# Redesigning a Minibinder Against a Bacterial Prolyl Isomerase

## The chemical problem

The target was a bacterial peptidyl-prolyl cis-trans isomerase, an enzyme that helps proteins fold by flipping the peptide bond before proline. Its site combines three surfaces: a greasy, aromatic groove (F19, F34, F44, F46, Y80), basic residues around it (R40, R52, R85), and a proline-rich loop (P107 to P111). A binder must therefore fill a hydrophobic groove, answer positive charge and lie against prolines. The starting binder was an 89-residue helical minibinder.

Structures, and whether each edit strengthened, weakened or preserved binding, were computed, not measured.

Target sequence: MTYIDTKIGDGPLAEDEKFYTVHYTGWLPDGTKFDSSVDRGQPFVFPYGARRVIMGWDTGFEGMHVGGKRRILVPWQLAYGAAGRGPIPPKSPLVFDIELISQSATPPEPPAQPAQPAPSTPPPASTSEQPK

Starting binder sequence: SEEERRLMRTMERFMMEMMRIYEENEGSEETERRMEEIEERMEEFFKENPNFELWGFFRQFLIMLPYYRRAYRAFFRRMRRRLREMMRQ

Computed backbone of the complex, before any changes:
Amino acid sequence: MTYIDTKIGDGPLAEDEKFYTVHYTGWLPDGTKFDSSVDRGQPFVFPYGARRVIMGWDTGFEGMHVGGKRRILVPWQLAYGAAGRGPIPPKSPLVFDIELISQSATPPEPPAQPAQPAPSTPPPASTSEQPK
Amino acid sequence: SEEERRLMRTMERFMMEMMRIYEENEGSEETERRMEEIEERMEEFFKENPNFELWGFFRQFLIMLPYYRRAYRAFFRRMRRRLREMMRQ
């Protein structure tokens, strides 16, 4: 898996075993957008490293600082694999733009309303097909 | 559109079914099995009815639901309100 930081965040270093609040955009290799938290106007929250999202996400935020932005290229083995899932074809690598908005030791309060997208990011990215 | 409203109502039904299961059997093995069955039905539904915005919304709901067990009614209410706001846009 490869990545490039497009912005270094000013906040604390991202830590394991935290809940991350993020914005993301996900594209197929042909440029088709398949998901977007910014298009929904609502940040996405998940437990980092808990295997609740694709494997590429469980490690793709490593080394980020809160407020940072990163583009990641996730190989299909770390995404939805040989079978694919829903809108994702078999053996499809994925491109994500990700933004780490915050991290929390406990589940954040349920979102009350959509967050404003970051002005520099056409959003958004990944949802794991695997709930577990 | 009519199509989007149909999809939204189907989403709401799945969410309400999940809430009922949580209220009946919070924390049991039967609760987990029933939730997995609903998850499979939802995945099949989105395979047949691709809508990426609703898919991302649903994934957020599924992933975080177990972590809001003391506040699940508030979580359900907020997510349902969000879904209805998406429909009115």

## Step 1: I63L + M64N + Y68K + R81M

The binder bearing I63L + M64N + Y68K + R81M was predicted to engage the target less tightly than the starting design, which remained the working design. On the binder's third helix, I63 had packed against the target's F44 and F46, and M64 against F19, V45 and F46. Y68, in the following loop, had covered P107 to P110 and hydrogen-bonded to the backbone of P108. R81 had no steady contact. The variant's own interface could not be modelled confidently. A likely reason is that N64 and K68 put polar or charged groups on greasy surfaces.

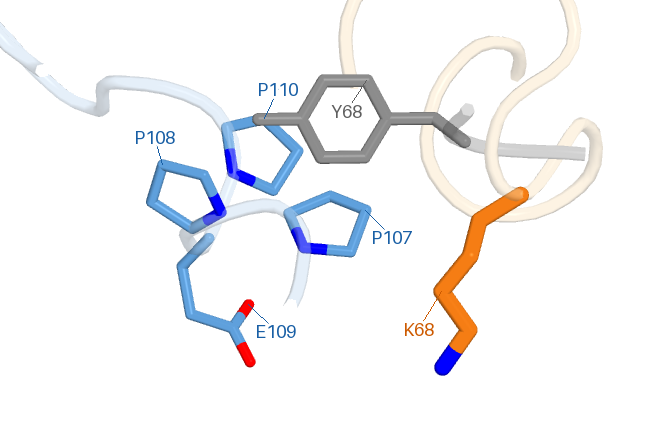
Close-up of Y68K laid onto the earlier design's pose, with the old side chain in gray, the new one in orange and the target's P107, P108, E109 and P110 in blue. Throughout, dashed lines are the polar contacts of just the one model drawn; the text follows the consensus of the predictions, so the two can differ.

## Step 2: G56E + Y68F + R81I + R82K

By the model's reckoning, the G56E + Y68F + R81I + R82K variant was a weaker binder than the working design, which was kept. Y68 again lost its native side chain, this time to a ring without a hydroxyl. G56 had sat lightly near the target's Y24, D35, R40 and F44, and R82 near Q42. The new contacts were too uncertain to read. Phenylalanine cannot make tyrosine's side-chain hydrogen bond to P108, which may have contributed.

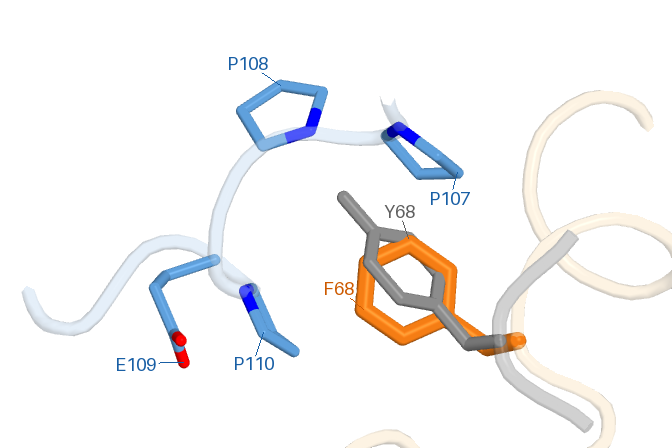
Close-up of Y68F laid onto the earlier design's pose, with the target's P107, P108, E109 and P110.

## Step 3: R9E + W55F + I63S + R78E

Introduced into the binder, R9E + W55F + I63S + R78E was predicted to impair binding, and the working design stood. I63 had packed on the target's F44 and F46, while R78, on the fourth helix, had lain against P110 and A112. R9 and W55 had no steady contact in this pose. No reliable interface emerged for the variant. Serine is smaller and more polar than isoleucine, so S63 probably covered the two phenylalanines poorly.

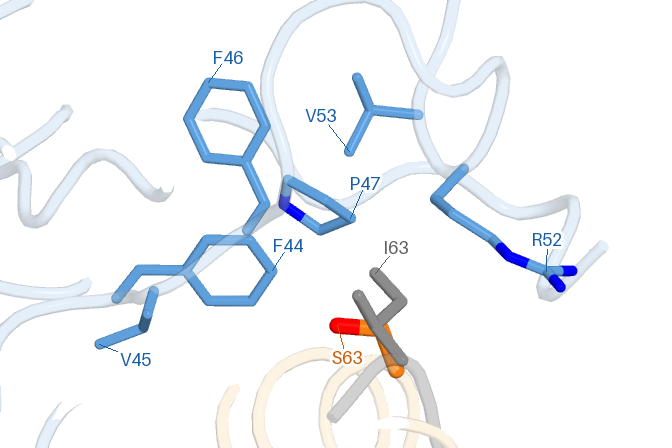
Close-up of I63S laid onto the earlier design's pose, with the target's F44, V45, F46, P47, R52 and V53.

## Step 4: Q60N + R78E

With Q60N + R78E introduced, the predicted affinity was compromised, and neither edit was carried forward. Q60 had packed on the target's F44 and V45, and its side chain had hydrogen-bonded to the backbone of V45. R78 had touched P110 and A112. The replacement contacts could not be placed with confidence. Asparagine carries the same amide on a shorter side chain, so it may not have reached as well.

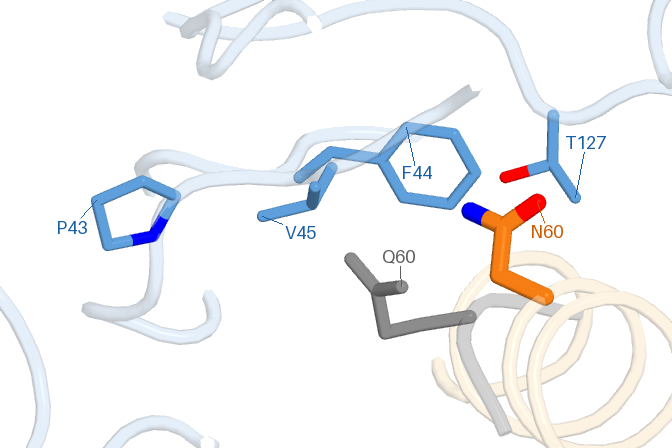
Close-up of Q60N laid onto the earlier design's pose, with the target's P43, F44, V45 and T127.

## Step 5: E43D + I63V

Substitution set E43D + I63V; predicted standing against the working design: about equal. The working design was left unchanged. E43, on the second helix, had formed a salt bridge with the target's R85, and I63 had packed on F44 and F46. The variant's contacts were not resolved reliably, but both edits were conservative: one kept the acid, the other a branched hydrophobic side chain. That plausibly explains the parity.

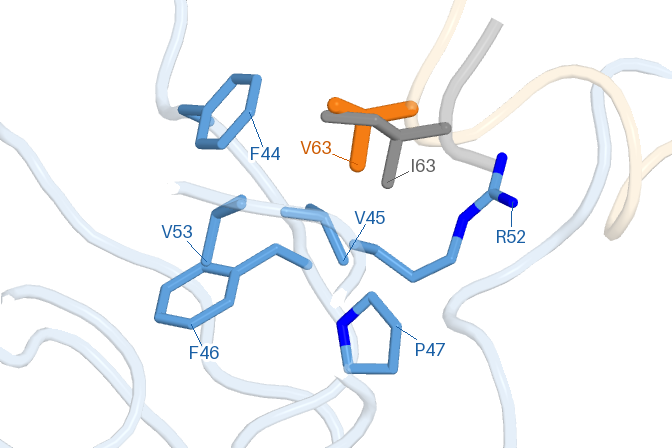
Close-up of I63V, with the target's F44, V45, F46, P47, R52 and V53.

## Step 6: E43D + F52P + R78E + M86L

E43D + F52P + R78E + M86L was likely, relative to the working design, strongly beneficial for binding the target, and all four edits were carried forward. D43 kept the salt bridge with the target's R85 and also packed against it. P52 held F34 but gave up F52's contact with P87. E78 exchanged P110 and A112 for P111, and L86 gained R40, where M86 had touched nothing steadily. The whole binder shifted, and the backbone of I63 gained a hydrogen bond to R52. The contacts do not show which edit mattered most, though R78E had not been enough to rescue the sets in steps 3 and 4.

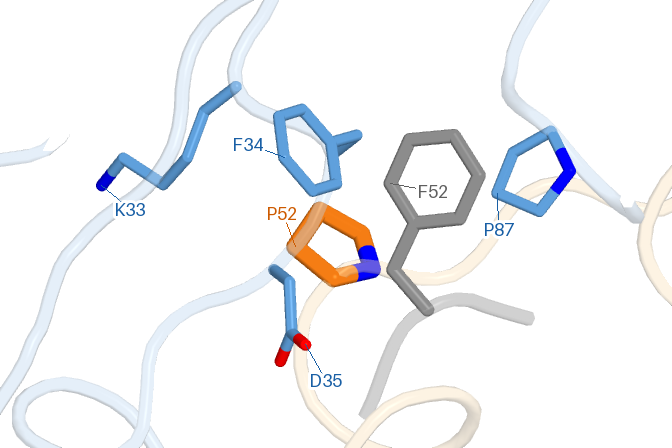
Close-up of F52P, with the target's K33, F34, D35 and P87.

## Step 7: F57I + R81W

The binder bearing F57I + R81W was predicted to engage the target less tightly than the working design, which was retained. F57 had only brushed the target's R40 and Q42; I57 packed more firmly on R40. W81, like R81, found no steady partner. As the pose shifted, the binder's F46 gained G86 and its R59 gained F44, but E78 lost P111. These mixed changes do not clearly explain the result.

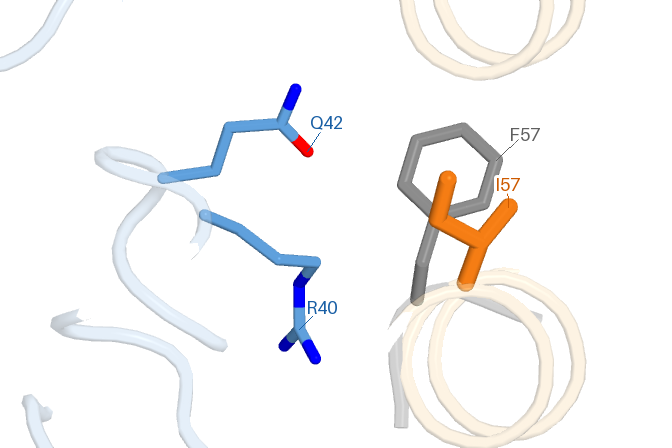
Close-up of F57I, with the target's R40 and Q42.

## Step 8: E53D + Q60Y + I63W + M64Y

By the model's reckoning, the E53D + Q60Y + I63W + M64Y variant was a far weaker binder than the working design, which stayed in place. E53 had packed near the target's D39 and R40, Q60 on F44, and M64 on F19, V45 and F46. I63 had packed on F44 while its backbone bonded to R52. The variant yielded no trustworthy interface. Three large aromatic side chains were probably too bulky for this closely packed stretch.

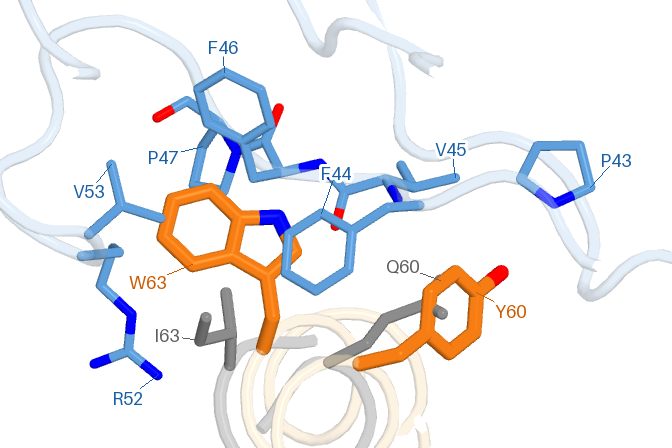
Close-up of I63W and Q60Y laid onto the earlier design's pose, with the target's P43, F44, V45, F46, P47, R52 and V53.

## Step 9: D43E + W55R + G56R + L86M

Introduced into the binder, D43E + W55R + G56R + L86M was predicted to impair binding severely, so the working design did not change. Since the step 6 shift, W55 had packed across the target's F34, D35, Y80, R85, P87 and I88. D43 had paired with R85, L86 had packed on R40, and G56 had sat lightly nearby. The new interface was unclear. R55 replaced a broad aromatic surface with positive charge near the target's own R85, a probable source of trouble.

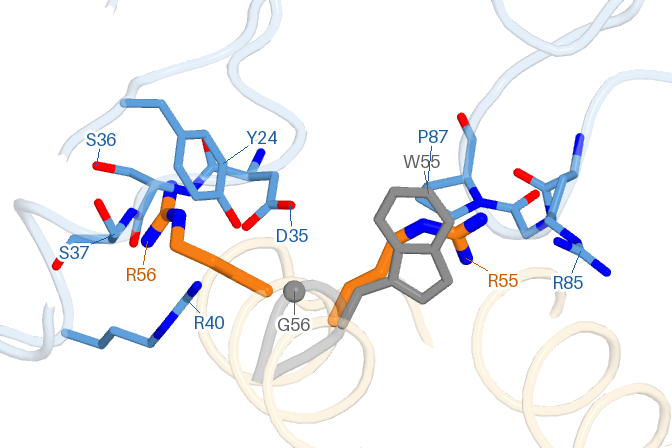
Close-up of W55R and G56R laid onto the earlier design's pose, with the target's Y24, D35, S36, S37, R40, R85, G86 and P87.

## Step 10: E39G + R59I + L62F + R82E

With E39G + R59I + L62F + R82E introduced, the predicted affinity was badly compromised, and the set was dropped. E39 had formed a salt bridge with the target's R85. R59 had packed on that same arginine despite the like charge, L62 had sat lightly by R52, and R82 had packed on Q42 and P111. The variant's contacts remained undetermined. Glycine has no charge to offer R85, which may account for part of the loss.

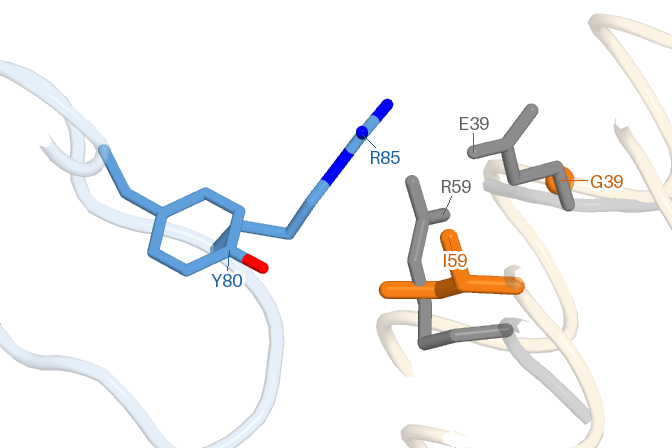
Close-up of R59I and E39G laid onto the earlier design's pose, with the target's Y80 and R85.

## Step 11: I63V + E85R

Substitution set I63V + E85R; predicted standing against the working design: better. Both edits were carried forward. I63 had packed on the target's F44; V63 packed on F44, F46, R52 and V53, and kept the backbone hydrogen bond to R52. The binder's E85 had no steady contact, and its replacement, R85, only grazed Q42. The pose shifted, and P52 gained P87. The smaller valine may have settled more closely into the groove, but the two edits were not separated.

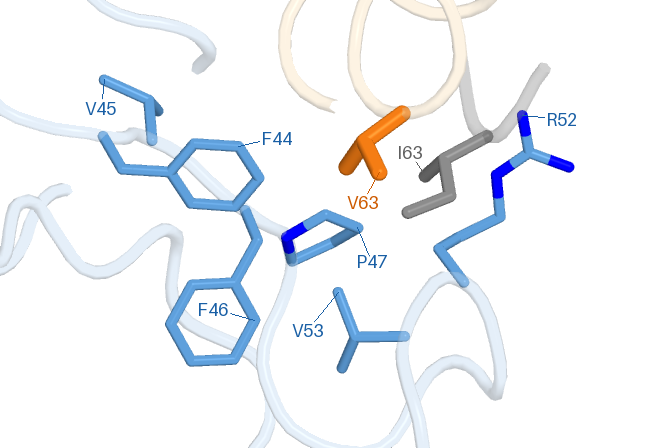
Close-up of I63V, with the target's F44, V45, F46, P47, R52 and V53.

## Step 12: E23D + W55I + A71M + Y72W

E23D + W55I + A71M + Y72W was likely, relative to the working design, strongly detrimental to binding the target, and none of it was kept. W55 had packed on the target's F34, Y80, R85, G86 and P87; I55 held only P87. M71 gained P110, while positions 23 and 72 stayed without steady contacts. Elsewhere, P52 lost P87 and the V63 backbone lost its bond to R52. Isoleucine is smaller and not aromatic, so it probably could not span tryptophan's surface.

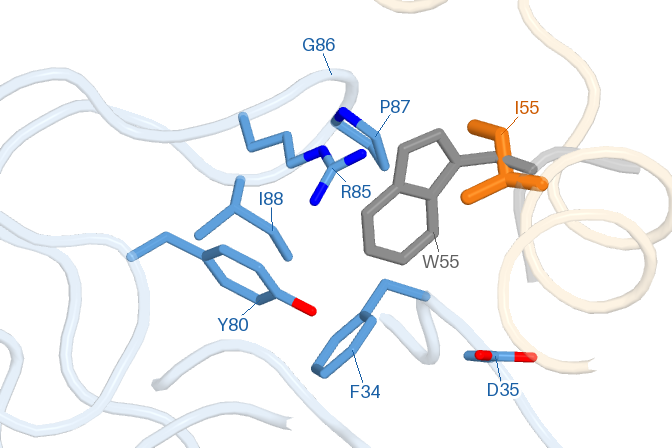
Close-up of W55I, with the target's F34, D35, Y80, R85, G86, P87 and I88.

## Step 13: Y68I + R73Q + R81K + L86I

The binder bearing Y68I + R73Q + R81K + L86I was predicted to engage the target far less tightly than the working design, which was kept. Y68 had packed on the target's P107 and P110 and bonded to the backbone of P108, and L86 had packed on R40. R73 and R81 had no steady contacts. The variant's pose was not dependable. Isoleucine has neither tyrosine's ring nor its hydroxyl, a plausible part of the cause.

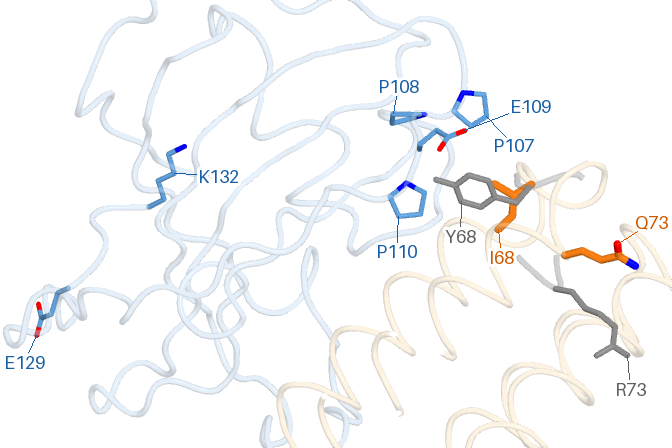
Close-up of Y68I and R73Q, with the target's P107, P108, E109, P110, E129 and K132.

## Step 14: D43E + Q60G + A71W + R77Y

By the model's reckoning, the D43E + Q60G + A71W + R77Y variant was a far weaker binder than the working design, which again stood. Q60 had packed on the target's F44 and V45 and bonded to the backbone of V45; D43 had paired with R85. A71 and R77 had touched nothing steadily. The resulting contacts could not be established. Glycine has no side chain with which to replace glutamine's packing or hydrogen bond, which probably hurt.

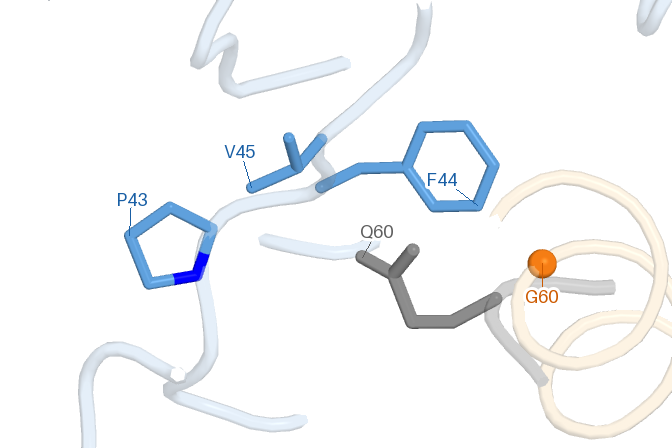
Close-up of Q60G laid onto the earlier design's pose, with the target's P43, F44 and V45.

## Step 15: E39D + A74N

Introduced into the binder, E39D + A74N was predicted to impair binding severely, and the working design was unchanged. D39 preserved the salt bridge with the target's R85, and position 74 had no steady contact before or after. The pose nevertheless shifted: P52 lost P87, and W55 lost Y80 and R85. Aspartate is shorter than glutamate, so keeping the salt bridge may have cost packing elsewhere.

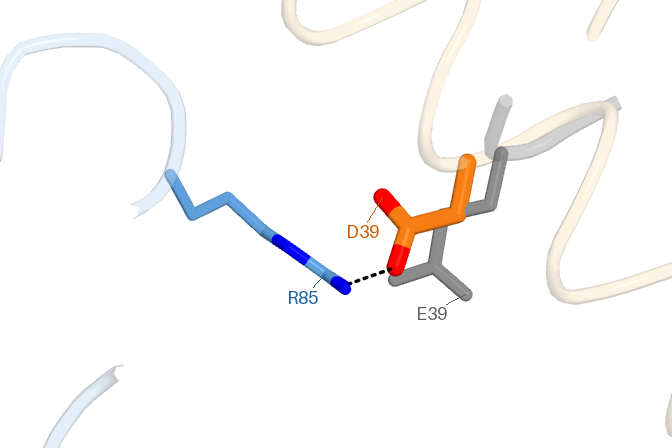
Close-up of E39D, with the target's R85.

## Step 16: W55R + P66R + A71N + R85E

With W55R + P66R + A71N + R85E introduced, the predicted affinity was severely compromised, and the edits were discarded. W55 had packed on the target's F34, Y80, R85, G86 and P87, and P66 on R52. The binder's R85 had only grazed Q42, and A71 had no steady contact. No firm interface could be assigned. Both new arginines placed positive charge near target arginines, a likely source of repulsion.

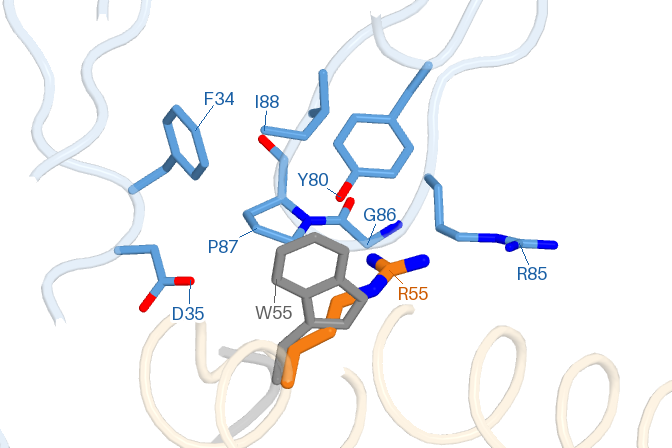
Close-up of W55R laid onto the earlier design's pose, with the target's F34, D35, Y80, R85, G86, P87 and I88.

## Step 17: E23D + P52N + V63S + R81Q

Substitution set E23D + P52N + V63S + R81Q; predicted standing against the working design: far worse. The working design was kept. V63 had packed on the target's F44, F46, R52 and V53, with its backbone bonded to R52, and P52 had packed on P87. Positions 23 and 81 had no steady contacts. The variant's interface stayed unresolved. N52 and S63 both put polar groups where hydrophobic ones had packed, which probably weakened the fit.

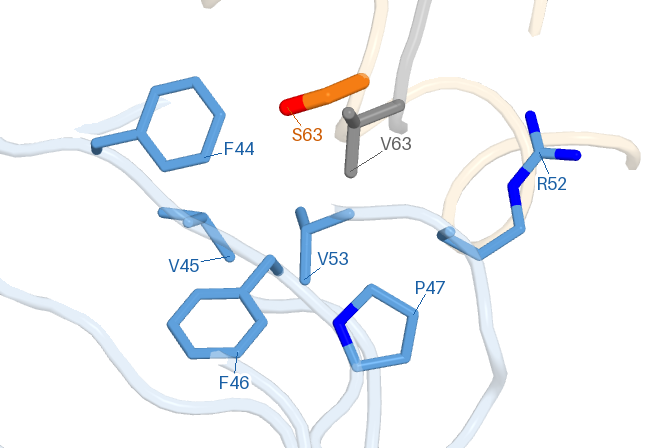
Close-up of V63S laid onto the earlier design's pose, with the target's F44, V45, F46, P47, R52 and V53.

## The best design

The best design was the one reached at step 11, carrying E43D + F52P + I63V + R78E + E85R + M86L relative to the start. It was predicted to bind far more strongly than the starting binder.

Final binder sequence: SEEERRLMRTMERFMMEMMRIYEENEGSEETERRMEEIEERMDEFFKENPNPELWGFFRQFLVMLPYYRRAYRAFFREMRRRLRRLMRQ

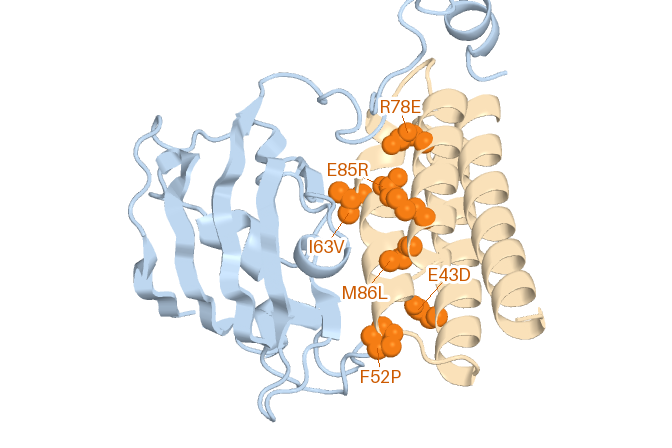
The whole final complex, with the target in pale blue, the binder in pale orange and the side chains that differ from the start as orange spheres.

## What this target wants from a binder

The predictions favored a hydrophobic third helix. Position 55 called for tryptophan against the target's F34, Y80 and P87; sets with phenylalanine, isoleucine or arginine there all fared worse. Position 63 favored valine against F44 and F46, while leucine, serine and tryptophan appeared only in losing sets. Methionine at 64 covered F19, V45 and F46, and sets with asparagine or tyrosine there lost ground.

Two positions wanted particular polar groups. Glutamine at 60 both packed and bonded to the V45 backbone, and asparagine, tyrosine and glycine all came with losses. Tyrosine at 68 suited the proline loop, where lysine, phenylalanine and isoleucine did not hold up.

The target's R85 favored acids: glutamate at 39 and aspartate at 43. Proline at 52 and leucine at 86 arrived with the large predicted gain, but their separate shares are unknown.

The predictions advised against new positive charge near R52 and R85, polar side chains in the groove, and oversized aromatics at 60, 63 and 64. Most edits were tested in groups, so these preferences are inferences, not isolated effects.